Editing an antibody Fv against a Nocardiopsis DUF3024 protein

The target, a DUF3024 domain-containing protein from Nocardiopsis (possibly one domain of it): MTIRQERRHTLHAWPGESEDETELRLLRVRYDDHLIWRATREDMTPGAWCSQRLADAAQFSAATADELRELLEKER

The starting antibody Fv: VH: QVQLVESGGGVVQPGRSLRLSCAASGFTFSDYNMHWVRQAPGKGLEWVAVIEYVRDNKYYTDSVKGRFTISRDNSKNTLYLQMNTLRAEDTAVYYCARNYDLLYSGSGNTMGVWGKGTTVTVSS VL: DIQMTQSPSSLSASVGDRVTITCRASQSVQIFLNWYQQKPGKAPKLLIYAADNLYSGVPSRFSGSGSGTDFTLTISSLQPEDFATYYCQQDKRPPYTFGGGTKVEIK

The predicted pose of the binder on its target:
């Protein structure tokens, strides 16, 4: 059963990027007034999604990329 | 191994200046935020200033703004605090400190490494 | 500026006691809250970062909890080396203010 093709506003994933790497890159592009990174857990795997606002050094942290995006949109 | 050593403390009269130094070793100095924290005799800790590795951004506690300047020389692995127009209230042990984590733990200004302090006494 | 209110200012306890120290921020600091231990004549030592993460080499009897404005440091079974002054500190944004400290004394 072919219902329909989903159309959406396309954001480019780079070849070989993981979903998380794409989300990190897109966050950095949209919020260029912040430093944005992934915290490192003790087992050296990526952890929390983190930012620091360049203007006043305020820090933000979230468990997911979507949650960080919501925090940063609220601060705009 | 990782070490911070403060120097330049002393006894000075109100209105005079002092420059504190913090010699760093055992880590890549330019990759870290560096802080000054002070403790007046018998009192608690008071955060004084930070210089961030990002563009050397500088922030200060209100009581020292316009009088104190934090700086560093990455070629000498040395942090500085220039203290001008000193007041009796600036009398304290001054610690330099480095933030905890190279790996961006999400706590960018958590002070994991501390020096042993240098004493500044401002009295007539 | 974000004020940090720490309580109690002092307490007396015996070895083996469970000790709880609280810290309240005047506005939300999310998870950006750290705990330090200081003994007389010594520099402070980091215990807990980001509210509940144990710093390397710190004994597991220390734990942190909380988020937003209300935070707690707990020592599950007080040891002789734990008699010290404890400070909270917010690092949400500058100035990175400390609490007033809690002196833990031997009973």
């Amino acid at each position: 059963m072919t219902i329909r093709q989903e159309r959406r506003h396309t954001l480019h994933a780079w070849p070989g990027e993981s979903e998380d790497e794409t989300e990190l890159r897109l966050l950095r592009v949209r919020y260029d007034d912040h430093l944005i990174w992934r915290a490192t857990r003790e087992d050296m795997t990526p952890g929390a999604w983190c930012s620091q606002r360049l203007a006043d050094a305020a820090q933000f942290s979230a468990a997911t990329a979507d949650e960080l995006r919501e925090l940063l949109e609220k601060e705009r | 191994q990782v070490q911070l050593v403060e120097s330049g403390g002393g006894v000075v009269q109100p209105g005079r200046s002092l420059r504190l130094s913090c010699a760093a070793s055992g880590f890549t100095f330019s990759d870290y935020n560096m802080h000054w924290v002070r403790q007046a005799p018998g009192k608690g800790l008071e955060w004084v200033a930070v210089i961030e590795y990002v563009r050397d951004n500088k922030y200060y506690t209100d009581s020292v703004k316009g009088r104190f300047t934090i700086s560093r020389d990455n070629s000498k692995n040395t942090l500085y605090l220039q203290m001008n127009t000193l007041r009796a209230e600036d009398t304290a042990v001054y610690y330099c400190a480095r933030n905890y984590d190279l790996l961006y733990s999400g706590s960018g200004n958590t002070m994991g490494v501390w020096g042993k302090g240098t004493t500044v006494t401002v009295s007539s | 500026d974000i004020q940090m209110t720490q309580s109690p200012s002092s307490l007396s306890a015996s070895v083996g006691d469970r000790v709880t120290i609280t810290c309240r921020a005047s506005q939300s600091v999310q998870i950006f809250l750290n705990w330090y231990q200081q003994k007389p004549g010594k520099a402070p030592k980091l215990l807990i970062y980001a509210a509940d993460n144990l710093y390397s080499g710190v004994p597991s009897r220390f734990s942190g909890s909380g988020s937003g404005t209300d935070f707690t440091l707990t020592i599950s079974s007080l040891q002789p080396e734990d008699f010290a002054t404890y400070y909270c500190q917010q690092d949400k944004r500058p100035p990175y203010t400390f609490g007033g400290g809690t002196k833990v004394e031997i009973k």

Residues are numbered sequentially along each chain, and antibody residues are marked VH or VL. All structures and binding outcomes here were predicted, not measured.

The site consisted mainly of target strands and their adjoining loops. At the start, VL Gln30, Ile31 and Phe32 of CDR-L1 lay along target Gln59 to Ser61. In CDR-L3, VL Asp91 and Lys92 hydrogen-bonded to target Gln59, while VL Arg93 and Pro94 rested on target Ala58 and Ala57. VH Glu52 hydrogen-bonded to target Gln52, VH Val54 met target Leu35, VH Tyr59 covered target Asp56 and Ala57, and VH Leu103 lay against target Thr40.

In our computational screen, the first candidate, VH Tyr104Pro with VL Arg93Thr, was predicted to weaken binding greatly. VH Tyr104 had only grazed target Ala39 and Thr40, while VL Arg93 had leaned on target Ala58. The candidate had no reliable pose to inspect. Proline may have distorted CDR-H3, or the short threonine may have failed to replace arginine's long stem. The starting design was retained.

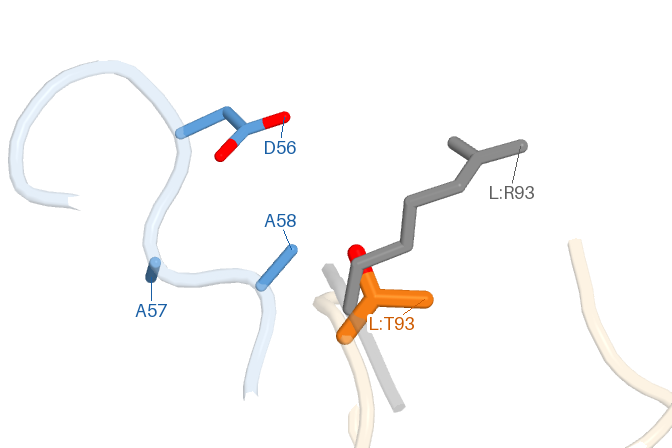
VL Arg93Thr beside target Asp56, Ala57 and Ala58, with the old side chain gray, the new one orange and target residues blue. Here and below, any dashes link polar atoms that lie close in one sampled model; the text follows the consensus of the predictions, so the two can differ.

The expected effect on affinity of VH Tyr104Arg, Ser105Lys and Gly106Asn was negligible. VH Arg104 and Asn106 gave up their predecessors' faint contacts, and VH Lys105 merely brushed target Trp37 and the stretch from Ala39 to Glu42. VH Tyr59 also left target Asp56. This part of CDR-H3 seemed to tolerate polar side chains without profiting from them, and the edits were dropped.

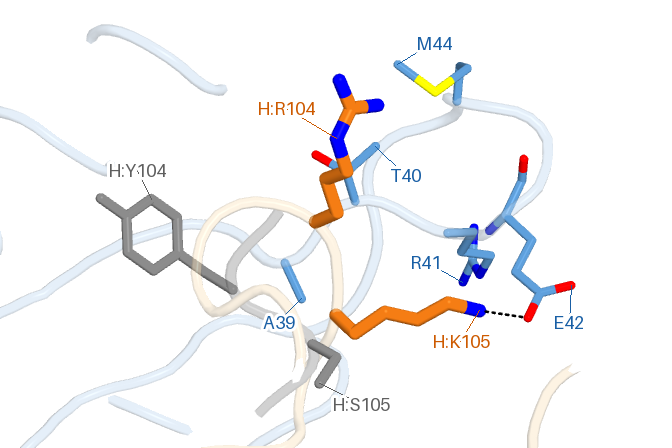
VH Tyr104Arg and Ser105Lys near target Ala39 to Glu42 and Met44, with the old binder laid onto the new pose.

Upon VH Leu103Ser and VL Leu54Arg, the complex was predicted to form more readily. The serine gave up leucine's packing on target Thr40. At VL 54, where leucine had made no lasting contact, arginine lay against target Glu42, formed a salt bridge with it and added a hydrogen bond through its own backbone. The pose shifted, bringing VH Tyr53 onto target Leu35, VL Phe32 onto target Cys50 and VL Tyr49 into a hydrogen bond with the backbone of target Thr40. Charge pairing is a plausible explanation, though neither edit was tested alone. This became the best design so far.

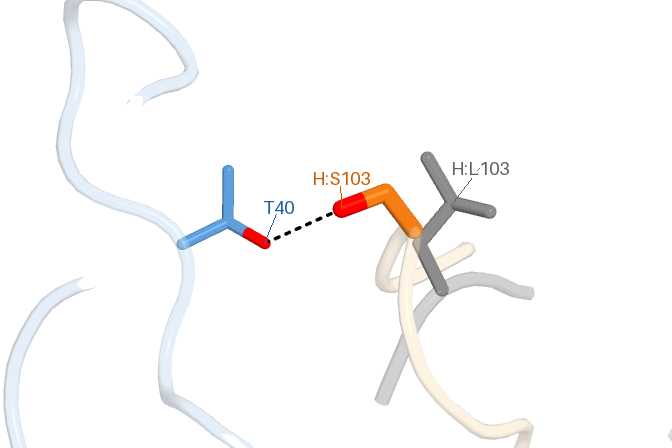
VH Leu103Ser beside target Thr40, with the old binder laid onto the new pose.

The combination of VL Tyr49Gly, Asp52Ser and Pro94Arg was predicted to weaken binding sharply, and no dependable pose emerged. VL Tyr49, a framework residue, had packed against target Thr40 and bonded to the backbone of target Thr40 and Arg41, which glycine has no side chain to do. VL Pro94 had fitted against target Ala57, while VL Asp52 had only skimmed target Glu42. Any of these changes could have mattered, and none was kept.

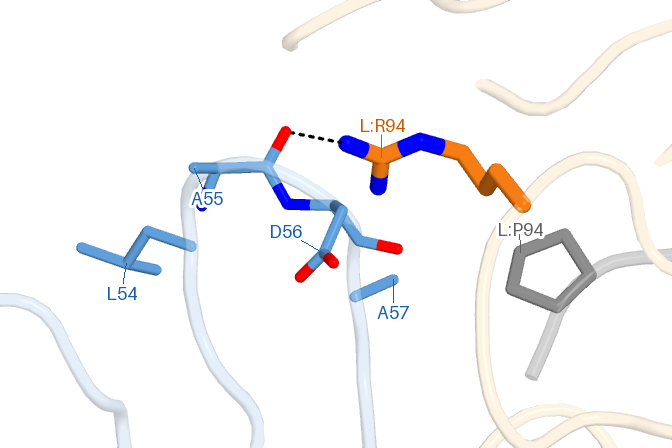
VL Pro94Arg beside target Leu54, Ala55, Asp56 and Ala57.

For VH Asn33Asp with VL Asp91Glu, the computed effect on affinity was detrimental. VH 33 made no stable target contact in either form. The longer VL Glu91 kept its backbone hydrogen bond to target Gln59 but lost the side-chain one, and the pose moved. That loss or the added charge at VH 33 might have been responsible. The pair was set aside.

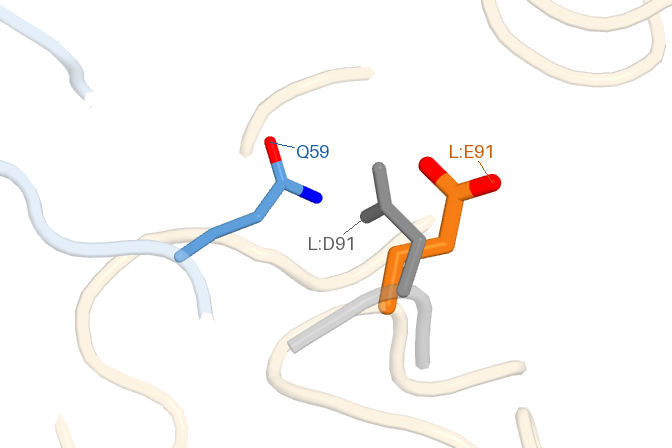
VL Asp91Glu beside target Gln59.

With VL Phe32Leu alone, the modelled complex formed far less readily. The phenyl ring had spanned target Cys50, Gln59, Phe60 and Ser61, and with leucine no convincing pose was found. Leucine is also hydrophobic, so the patch probably needed the breadth and flatness of a ring. Phenylalanine stayed.

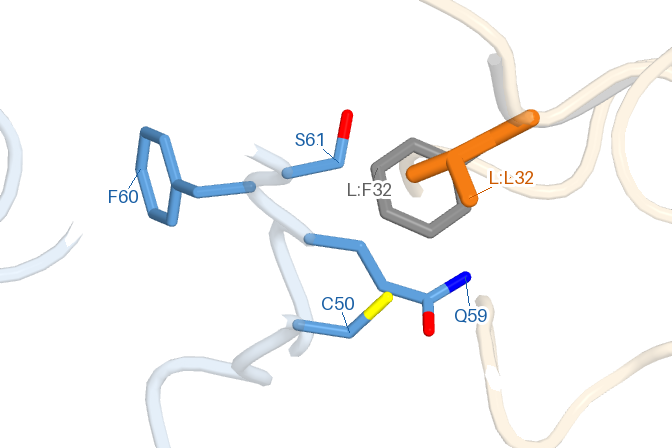
VL Phe32Leu with target Cys50, Gln59, Phe60 and Ser61, the variant laid onto the earlier design's pose.

In the screen, VH Tyr104Ile with VL Leu33Phe and Asp91Glu was predicted to strengthen binding. VH 104 traded glancing contacts with target Arg28, Trp37 and Arg38 for one with target Thr40, and VL 33 remained clear of the target. VL Glu91 again kept only its backbone bond to target Gln59, and VH Tyr53 moved from target Leu35 to Arg4. These contacts do not explain the gain. VL Asp91Glu had now appeared in both a losing and a winning candidate, a reminder that a group's result cannot be assigned to one member. All three edits were carried forward.

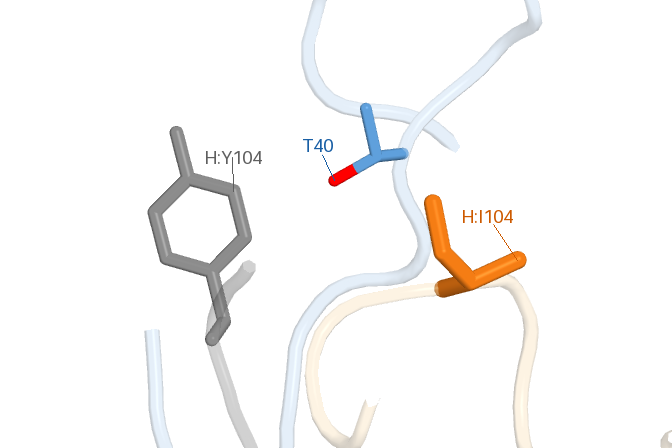
VH Tyr104Ile beside target Thr40, with the old binder laid onto the new pose.

The predicted effect of VH Ser103Ile on affinity was strongly detrimental. In the best design so far, the serine's backbone hydrogen-bonded to target Thr40. Isoleucine also bonded there and added packing on target Met1 and Thr40. However, VL Tyr49 lost its bond to target Thr40, and VL Asn53 lost its hold on target Arg41 and Glu42. Bulk at VH 103 may have crowded the light chain away from this loop, which would also fit the earlier gain when leucine was removed. Serine was kept.

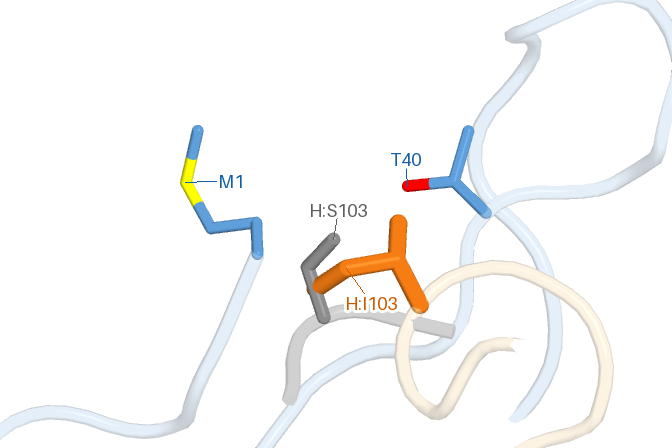
VH Ser103Ile beside target Met1 and Thr40.

After VH Tyr59Trp, the complex was expected to form about as readily as before. Tryptophan covered target Asp56 and Ala57, as tyrosine had, and extended to target Ala55. The loop apparently had room for a larger ring but offered little in return, so tyrosine remained.

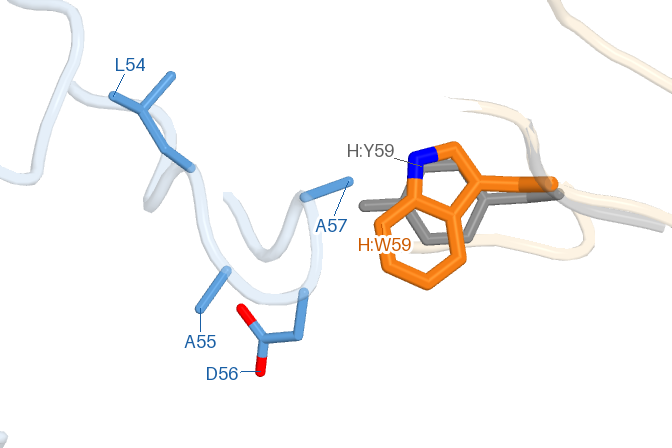
VH Tyr59Trp beside target Leu54, Ala55, Asp56 and Ala57.

The single edit VH Glu52Met was predicted to strengthen binding. Methionine gave up the hydrogen bond to target Gln52 and only lightly touched target Gln52 and Ala57. The gains came elsewhere: VH Tyr53 returned from target Arg4 to Leu35, VH Asn57 bonded to the backbone of target Leu54, and VH Leu102 settled on target Trp37. Stripping water from a charged group is costly, so a neutral, flexible side chain may have let the neighbouring loops sit closer. This became the best design so far.

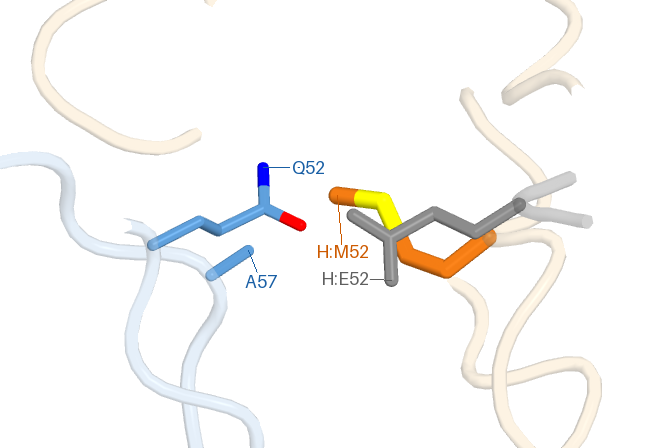
VH Glu52Met beside target Gln52 and Ala57.

For VH Val54Met and Tyr59Leu with VL Ile31Leu, the expected effect on affinity was severely detrimental. VH Met54 kept valine's contact with target Leu54 but lost target Leu35, and VL Leu31 no longer reached target Ser61. VH Leu59 still covered target Asp56 and Ala57. VH Met52 gained packing on target Gln52, while VL Asn53 left target Arg41. Shape may have mattered, since valine and isoleucine branch near the backbone and their replacements do not. The candidate was discarded.

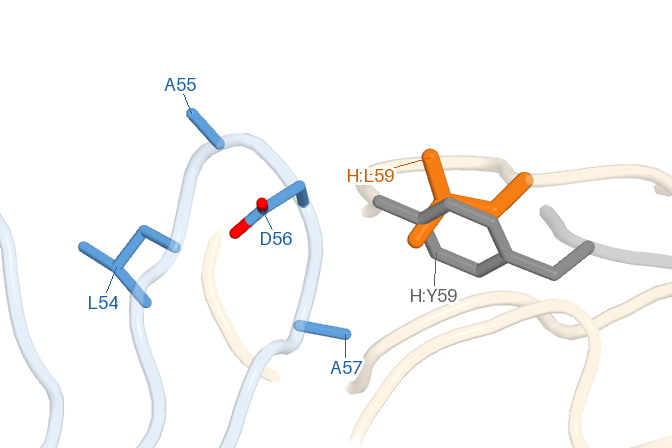
VH Tyr59Leu beside target Leu54, Ala55, Asp56 and Ala57.

Upon VH Met52Glu, Asn57Val and Gly106Thr, the complex was predicted to form less readily. The restored glutamate did not recover its bond to target Gln52, valine could not supply asparagine's bond to the backbone of target Leu54, and VH 106 stayed peripheral. VL Glu91 gained a bond to target Gln59, but VH Tyr53, Val54 and Leu102 lost their packing on target Leu35, Leu54 and Trp37, respectively. This largely undid what had arrived with methionine, although the reversal was not isolated. The edits were not kept.

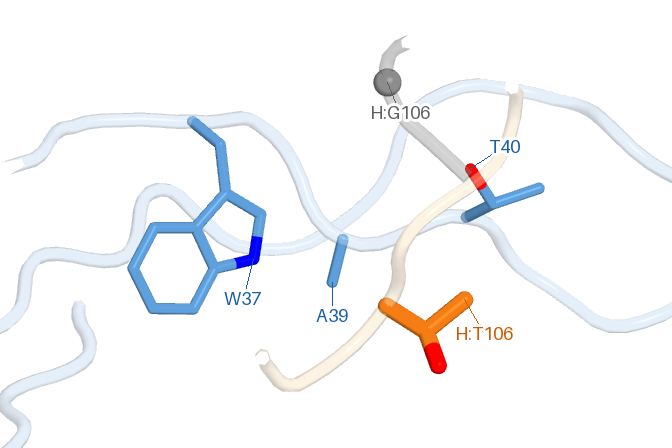
VH Gly106Thr near target Trp37, Ala39 and Thr40, with the old binder laid onto the new pose.

Together, VL Phe32Tyr, Asn53Gln and Arg54Lys were predicted to weaken binding greatly. VL Tyr32 made new hydrogen bonds to target Phe60 and Ser61 but left target Cys50. VL Gln53 and Lys54 lost their predecessors' grip on target Arg41 and Glu42, even though lysine kept the positive charge. The pose shifted, and VH Asn57, VH Leu102 and VL Ile31 lost contacts too. Conservative swaps can still alter reach and bonding geometry, and these were all dropped.

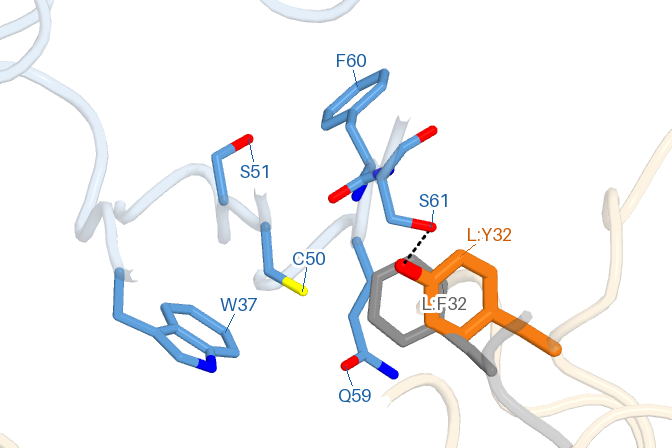
VL Phe32Tyr with target Trp37, Cys50, Ser51, Gln59, Phe60 and Ser61.

The computed effect on affinity of VH Asn57Ser and Ser107Ala with VL Arg54Gln was markedly detrimental. The shorter VH Ser57 lost the bond to target Leu54, and the neutral VL Gln54 lost the salt bridge and all steady contact with target Glu42. VH 107 merely shifted a faint contact from target Trp37 to Gln59. VH Tyr100, Ser103 and Ile104 engaged target Thr40 or Glu42, but this apparently could not compensate, as VH Val54, VL Phe32 and VL Tyr49 also lost contacts. The best design so far stood.

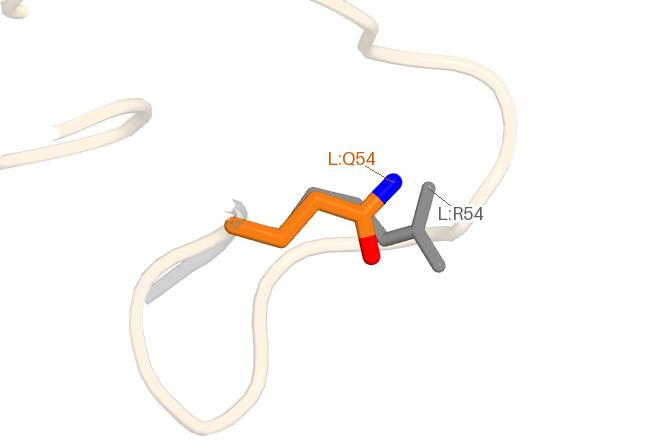
VL Arg54Gln, with the old binder laid onto the new pose and no target residue close enough to draw.

With VH Asp101His, the modelled complex formed about as readily as before. Neither side chain held a steady contact with the target, which probably explains why removing the negative charge mattered little. Aspartate was retained.

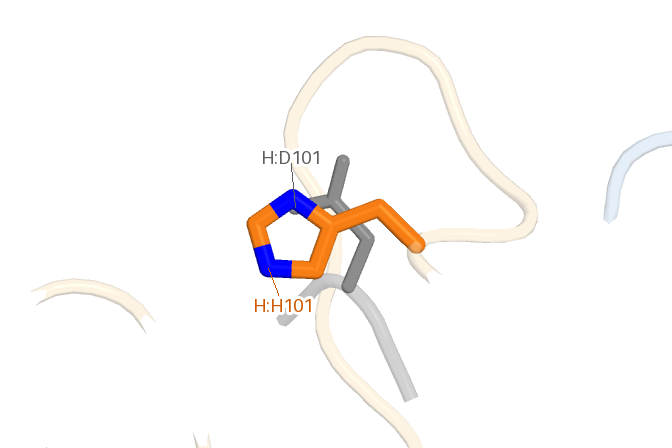
VH Asp101His, with no target residue close enough to draw.

In the screen, VL Asp52Phe was predicted to weaken binding substantially. Aspartate had scarcely touched target Glu42, and phenylalanine found no lasting partner. Yet VL Phe32 left target Cys50, VL Tyr49 lost its bond to target Thr40, and VL Asn53 left target Arg41. The damage looked indirect, perhaps because aspartate had helped to shape CDR-L2. The edit was rejected.

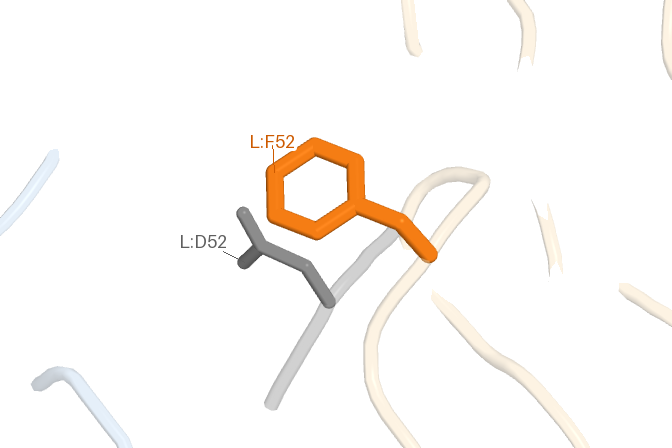
VL Asp52Phe, with no target residue close enough to draw.

The overall best design carried VH Glu52Met, Leu103Ser and Tyr104Ile with VL Leu33Phe, Leu54Arg and Asp91Glu. It was predicted to bind far better than the starting Fv, with moderate confidence in its modelled interface.

Its sequence: VH: QVQLVESGGGVVQPGRSLRLSCAASGFTFSDYNMHWVRQAPGKGLEWVAVIMYVRDNKYYTDSVKGRFTISRDNSKNTLYLQMNTLRAEDTAVYYCARNYDLSISGSGNTMGVWGKGTTVTVSS VL: DIQMTQSPSSLSASVGDRVTITCRASQSVQIFFNWYQQKPGKAPKLLIYAADNRYSGVPSRFSGSGSGTDFTLTISSLQPEDFATYYCQQEKRPPYTFGGGTKVEIK

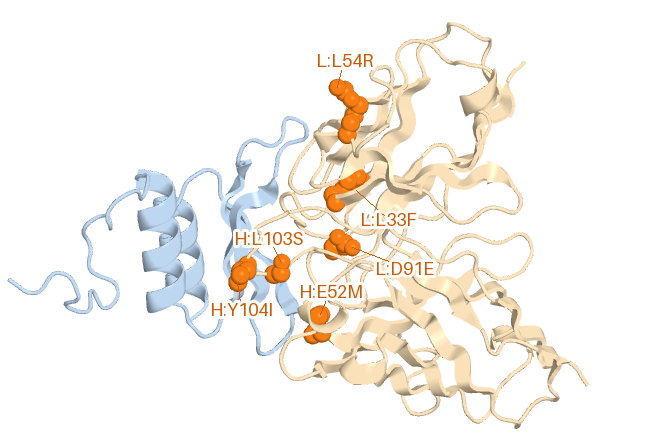
The whole final complex, with the target pale blue, the binder pale orange and the side chains that differ from the start shown as orange spheres.

The predictions favored a light chain that held two parts of this target. Along target Ala57 to Ser61, that meant a flat aromatic ring at VL Phe32 reaching to target Cys50, flanked by VL Gln30 and Ile31. It also meant backbone hydrogen bonds from VL 91 and 92 to target Gln59, with VL Arg93, Pro94 and Tyr96 against the two target alanines. At target Thr40 to Glu42, the favored set was VL Tyr49 and Asn53 bonding to the backbone and VL Arg54 pairing with the glutamate, though these were only ever edited in groups.

On the heavy chain, the predictions favored neutral methionine over glutamate at VH 52 and a small residue at VH 103. They went with hydrophobic packing by VH Tyr53, Val54 and Leu102 on target Leu35, Leu54 and Trp37, and an asparagine at VH 57 to reach the target backbone. Either tyrosine or tryptophan served at VH 59. They argued against replacing the ring at VL 32 with leucine, adding bulk at VH 103 or VL 52, and gaining a local contact at the expense of the hold on target Thr40 to Glu42.